# Mutating a minibinder against a Streptococcus suis TIM barrel protein

The target is a TIM barrel protein from Streptococcus suis.

Target sequence: TICFSGHRRYPLGSNDPALEAKSLETMKQCIELAQDLGVRVIQLAGYDVYYEEKSPETRERFIKNLRQACDWAEQAQVMLAIEIMDDPFINSIEKYLAVEKEIVS

Starting minibinder: GIRRFIRNNPPLRAIRQGNLAIYIYRVRSRDGMPFILVPIVDENRPDDPDPAILLFDPDDPEFIPEGLRDNRSNYPGVDEDELRDAILSV

Co-folded model of the target and the binder:
């Protein structure tokens, strides 16, 4: 299982478009690397932002970008596993269930 | 998988901490993005098909300690100070 790092610096929900783009590109490259290594699972942290102010926008951006990453992972036959963090992100369980549904498909 | 990769590719560093064999590689994705790849193999679990593999961005070394803290639950029993220093040396 690949344990992806950098979630604090390049979060999928980032308010900075450059950091958001870096996060998404890194996720794409990580999925391709996993496929090339024959690794079937990537674990990622379950928070939308870490060093930035949380908002409905950061939550929605995280969900949007995670859906894109799940599409790439499905095509590569790689599973994304979200680690539930001890974080005030109240909807983590609901997001986990929604993403789990996509991964299984 | 990763075990075959380890067999076929010499690491930049190899660390032993008790039953854990820890390897450090610099790799590139297909599009050339560099990563530091750190497989952590538990020699007490030789049949584990999916050992923990830490992945870091080599271009942001100041965030390697942060990444280790985020992934601590995935490698219990590792001396993070020794691992951090080894990763930063490559």
């Amino acid at each position: 299982t690949i344990c992806f790092s950098g979630h604090r610096r390049y979060p999928l929900g980032s308010n900075d478009p450059a950091l958001e783009a870096k996060s998404l590109e890194t996720m794409k490259q990580c999925i391709e690397l996993a496929q090339d290594l024959g690794v079937r699972v990537i674990q990622l942290a379950g928070y939308d932002v870490y060093y930035e102010e949380k908002s409905p926008e950061t939550r929605e951006r995280f969900i949007k970008n995670l859906r894109q990453a799940c599409d790439w992972a499905e095509q590569a036959q790689v599973m994304l596993a979200i680690e539930i963090m001890d974080d005030p992100f109240i909807n983590s369980i609901e997001k986990y269930l929604a993403v789990e549904k996509e991964i299984v498909s | 998988g990763i075990r075959r990769f380890i067999r076929n590719n010499p690491p930049l560093r190899a660390i032993r901490q008790g039953n854990l064999a820890i390897y450090i590689y610099r790799v590139r994705s297909r599009d050339g993005m560099p990563f530091i790849l750190v497989p952590i193999v538990d020699e007490n679990r030789p049949d584990d098909p999916d050992p923990a593999i830490l992945l870091f961005d080599p271009d942001d070394p100041e965030f390697i300690p942060e990444g280790l803290r985020d992934n601590r639950s995935n490698y219990p029993g590792v001396d993070e100070d020794e691992l951090r220093d080894a990763i930063l040396s490559v």

All structures and changes in binding described here came from computation, not from experiment.

## Binder helix 2 and the outlying loops

The first mutant combined R30Y and E66D, and predicted binding stayed about the same. Binder R30, in a loop, gave up a salt bridge with target D36 and a hydrogen bond to target Q35. In helix 2, the shorter D66 kept glutamate's salt bridge with target R8 and hydrogen bond to target Y51. The starting design remained the current lead.

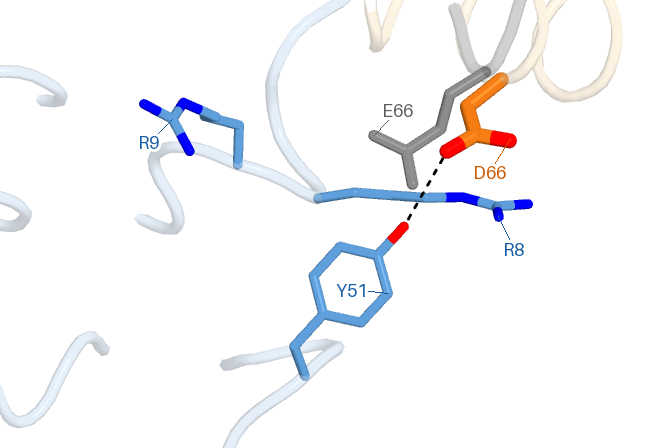
E66D near target R8, R9 and Y51, with the old side chain in gray, the new one in orange and target residues in blue. Throughout, dashed lines are the polar contacts of just the one model drawn; the text counts only contacts that most of the models share.

A52P, F56Y and N71Q together made no real difference to predicted binding. On binder strand 4, position 52 still only grazed target T1, and Y56 lay against target S5 as phenylalanine had. Binder Q71 added a hydrogen bond to the backbone of target C3, while binder D70 lost its bond to target Y47.

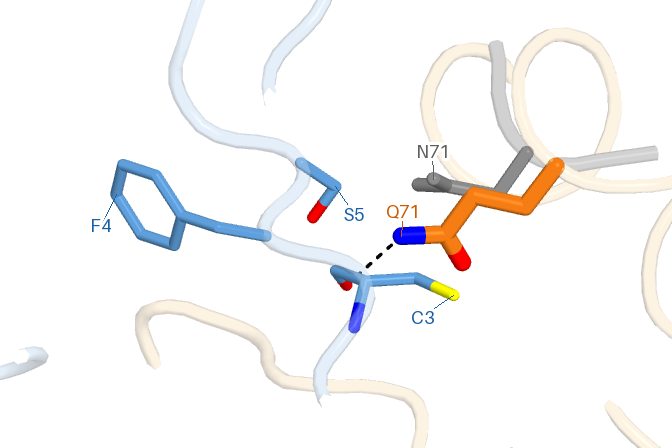
N71Q beside target C3, F4 and S5.

With D60Y, E66L and N71D, predicted binding again held level. The binder shifted on the target, positions 60 and 66 lost their salt bridges with target R9 and R8, and D71 had no stable partner. New contacts, including binder L66 against target A45, may have compensated, or those exposed ion pairs may have contributed little.

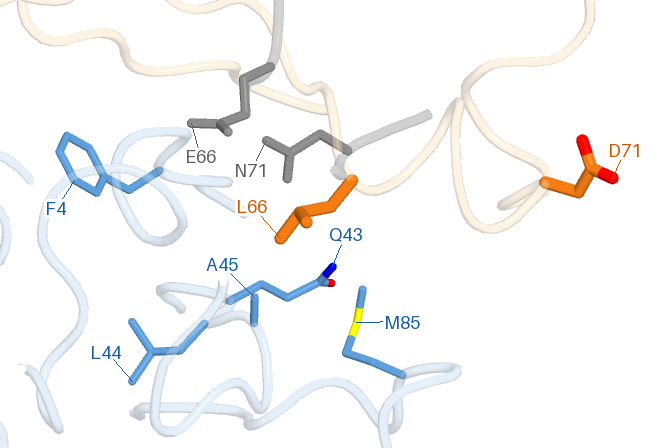
E66L and N71D near target F4, Q43, L44, A45 and M85, with the old binder overlaid on the new pose.

Pairing D31E with N71L left predicted binding essentially unchanged. Binder D31 had hydrogen-bonded to target Q29 from a loop close to the acidic target residues E25 and E32. Glutamate lost that bond and kept the like-charge pairing. Binder L71 no longer touched target C3.

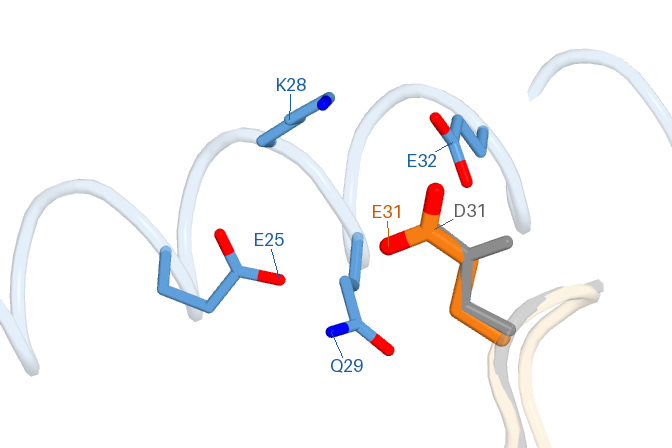
D31E among target E25, K28, Q29 and E32.

Predicted binding was also similar for F56Y, R69N and D70N. Binder N69 removed a positive charge from near target R8, but N70 traded its salt bridge with that arginine for a hydrogen bond to target E83, so the effects may have cancelled. Binder Y56 only brushed target S5.

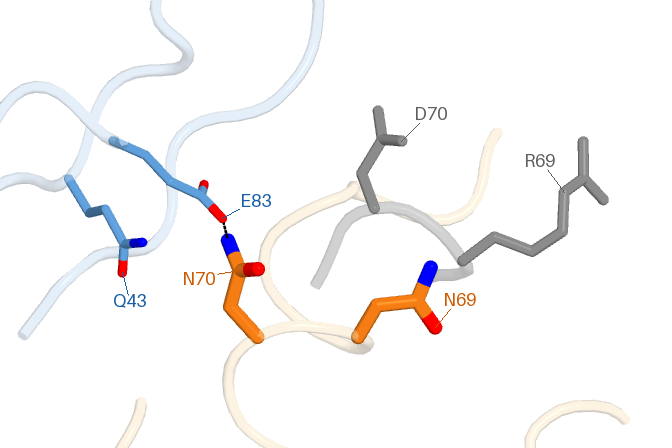
D70N and R69N near target Q43 and E83, with the old binder overlaid on the new pose.

## The face against the target helix

The mutant carrying G1S, M33F and E66D was predicted to bind about as well as the current lead. On binder strand 3, F33 covered the same target helix residues as methionine, E25, T26 and Q29, suggesting room for either hydrophobic shape. Binder S1 stayed peripheral, and D66 paired with target R9 in place of R8.

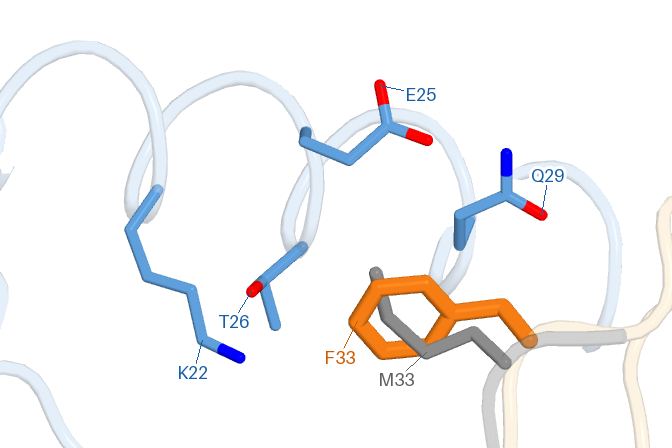
M33F against target K22, E25, T26 and Q29.

L37K with S73D weakened predicted binding. Binder L37, on strand 3, had rested against the target's own L37, which lysine hardly reached. Nearby, binder F5 lost contact with target L37, and binder V27 and F35 with target L33. A charge probably disrupted this hydrophobic cluster, although binder D73 also lost serine's hydrogen bond to target E83 and may have shared the blame.

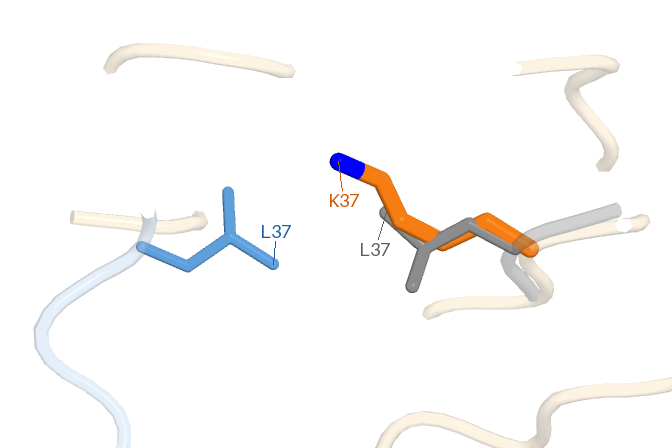
Binder mutation L37K opposite target L37.

G1S, S29T and P51Q had little net effect on predicted binding. Binder T29, on strand 2, preserved the hydroxyl and its hydrogen bond to target Q29. Binder Q51 kept a backbone hydrogen bond with target T1, and S1 gained one with target L37, while binder D50 loosened its hold on target T1.

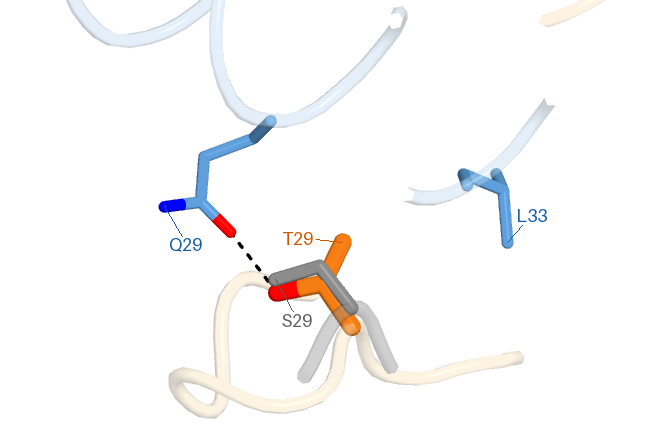
S29T near target Q29 and L33.

## The margins of the interface

Introducing E66W and S73F neither strengthened nor weakened predicted binding. Binder W66 lay against target R8 without the former salt bridge or the bond to target Y51, and F73 found no lasting contact. Losing the bond from position 73 to target E83 was tolerated here, pointing to L37K as the likelier cause of the earlier drop.

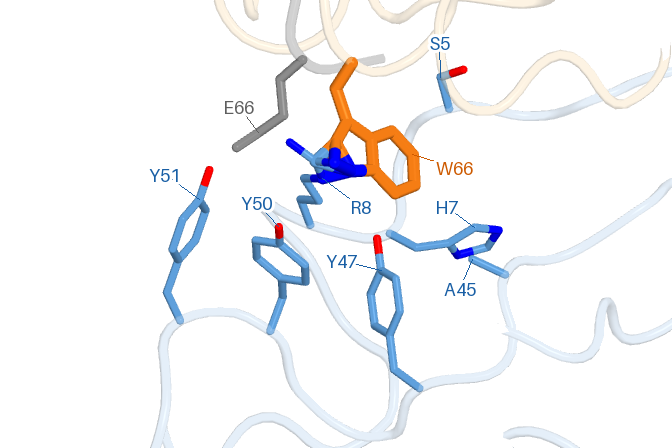
E66W among target S5, H7, R8, A45, Y47, Y50 and Y51.

For D50A and E66M, predicted binding was comparable to that of the current lead, still the starting design. Alanine removed the hydrogen bonds from binder loop position 50 to target T1. Binder M66 retained packing against target R8 and Y51 without glutamate's polar bonds. Neither acid appeared essential.

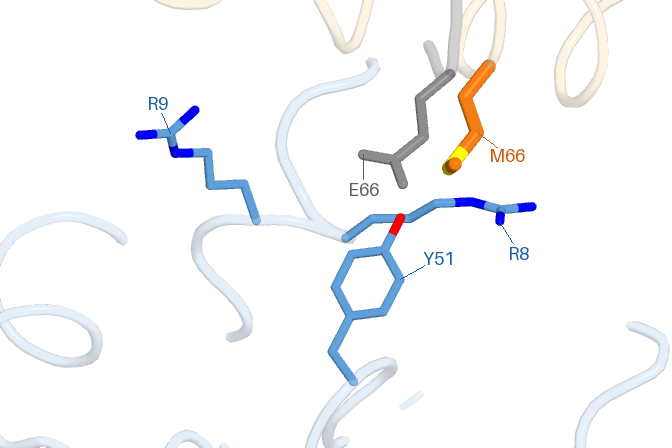
E66M beside target R8, R9 and Y51.

A21R, D31R and N74K gave stronger predicted binding, and this mutant became the current lead. Where aspartate had faced like charges on target E25 and E32, binder R31 formed a salt bridge with E32 and packed against target Q29, though it also approached target K28. Binder R21 made no persistent target contact, and K74 only skimmed target C3 and Q43. Relief of repulsion at position 31 was a plausible explanation, but the mutations were not tested separately.

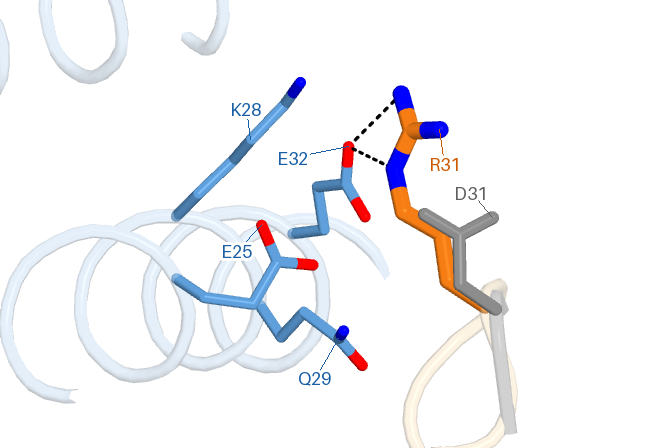
D31R among target E25, K28, Q29 and E32.

Adding A52T and F63G strengthened predicted binding further, and both were carried into the current lead. Binder T52 touched target T1 and C3 only lightly. In helix 2, glycine removed the ring that had lain against target R9, while binder E62 gained packing on R9 and binder D60 on target Y10. Losing the ring may have let its neighbors settle, but the contacts did not clearly explain the gain.

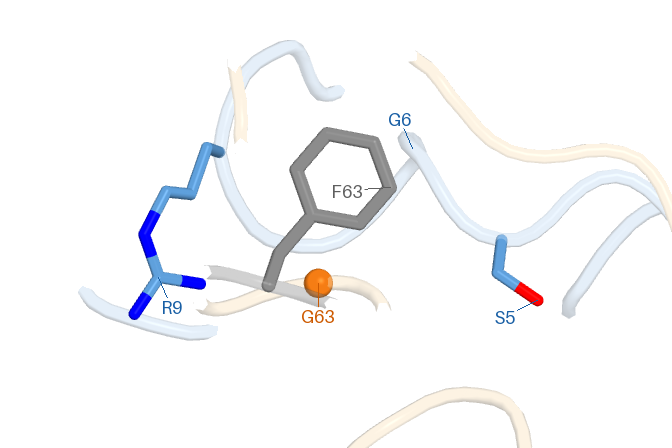
F63G near target S5, G6 and R9.

## The binder sheet and its adjoining loops

Predicted binding became far weaker with R31S and L37P, which were discarded. Binder S31 exchanged the salt bridge with target E32 for hydrogen bonds to target Q29. Binder P37 met target L33 instead of L37, the whole binder shifted, and binder S29 came away from target Q29. Proline lacks a backbone NH and fits poorly within strands, so it may have distorted the sheet supporting this face.

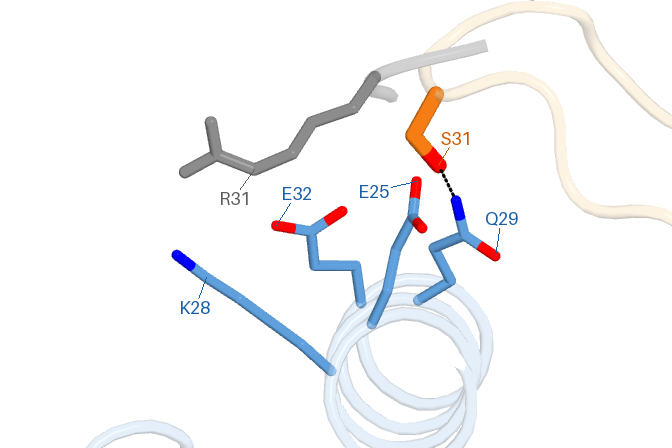
R31S near target E25, K28, Q29 and E32.

The combination of P51D, F56P and E66D was predicted to bind more weakly than the current lead. Binder D51 lost its backbone hydrogen bond with target T1, and binder residues 50 and 52 bonded there instead, suggesting altered strand pairing. Binder P56 touched target F4, S5, G6 and T26, but may have strained strand 4. D66 kept a salt bridge, now with target R8 rather than R9, and had been tolerated before, making the other mutations the likelier causes.

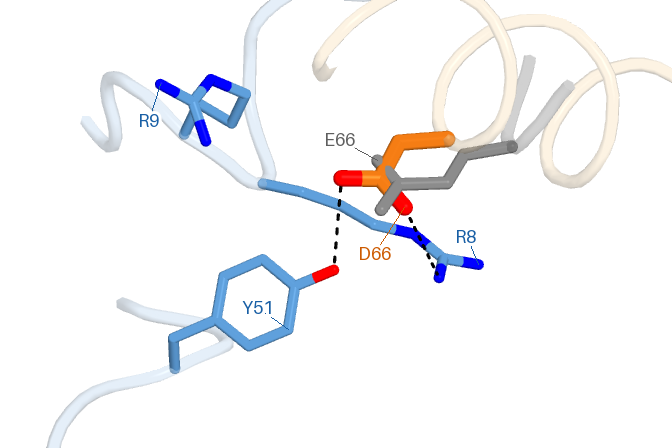
E66D beside target R8, R9 and Y51.

R31S, T52V and N71F produced no appreciable change in predicted binding, so the current lead stood. Binder S31 hydrogen-bonded to target E32, V52 remained marginal, and F71 gained packing against target C3, F4 and Q43 to A45. Unless that packing masked a loss, position 31 did not need a salt bridge, and avoiding an acid may have mattered more. The result also implicated L37P in the earlier large drop.

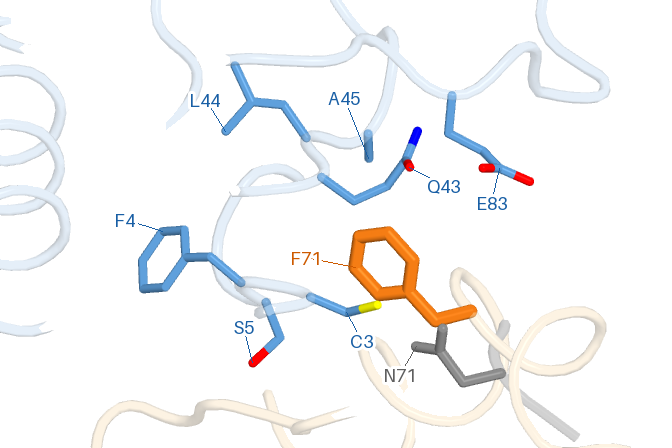
N71F among target C3, F4, S5, Q43, L44, A45 and E83.

D50E with D57M yielded stronger predicted binding and a new current lead. The longer binder E50 kept a hydrogen bond to the backbone of target T1 and reached target R40. At the end of strand 4, aspartate had made only glancing contacts in the previous lead, whereas M57 packed against target F4, Y10 and T26, a largely nonpolar site suited to methionine. Binder D59 also gained a salt bridge with target K22 and a hydrogen bond to Y10. Either mutation, or both, could have driven the gain.

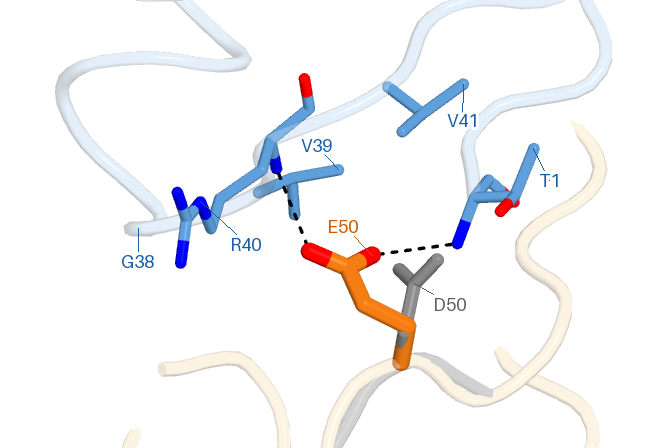
D50E near target T1, G38, V39, R40 and V41.

## What this target wants from a binder

The best design carried A21R, D31R, D50E, A52T, D57M, F63G and N74K. Its predicted binding was far stronger than the starting design's, and its interface was modelled with confidence.

Final minibinder: GIRRFIRNNPPLRAIRQGNLRIYIYRVRSRRGMPFILVPIVDENRPDDPEPTILLFMPDDPEGIPEGLRDNRSKYPGVDEDELRDAILSV

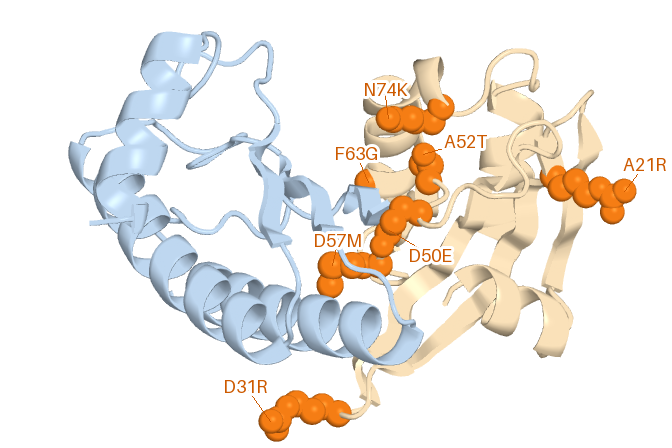
The final complex, with the target in pale blue, the binder in pale orange and side chains that differ from the start as orange spheres.

The predictions favored a binder that paired with the target's first strand and covered the neighboring helix. Binder P51, I53 and L55 supplied backbone hydrogen bonds to target T1, C3 and S5. Hydrophobic binder residues F5, V27, F35, L37 and L55 covered the patch around target L33 and L37, and methionine or phenylalanine suited binder position 33.

Around that core, the favored design had a small hydroxyl side chain at binder position 29 for target Q29, a non-acidic residue at 31 facing target E32, glutamate at 50 reaching target R40, and methionine at 57 against target F4 and Y10. Binder positions 66 and 71 accepted varied chemistry, and 63 did not need its ring.

The predictions argued against lysine or proline at binder position 37, against disturbing the strand pairing between 51 and 56, and probably against an acid at 31. Because every mutant combined mutations, these position-specific preferences remained inferences.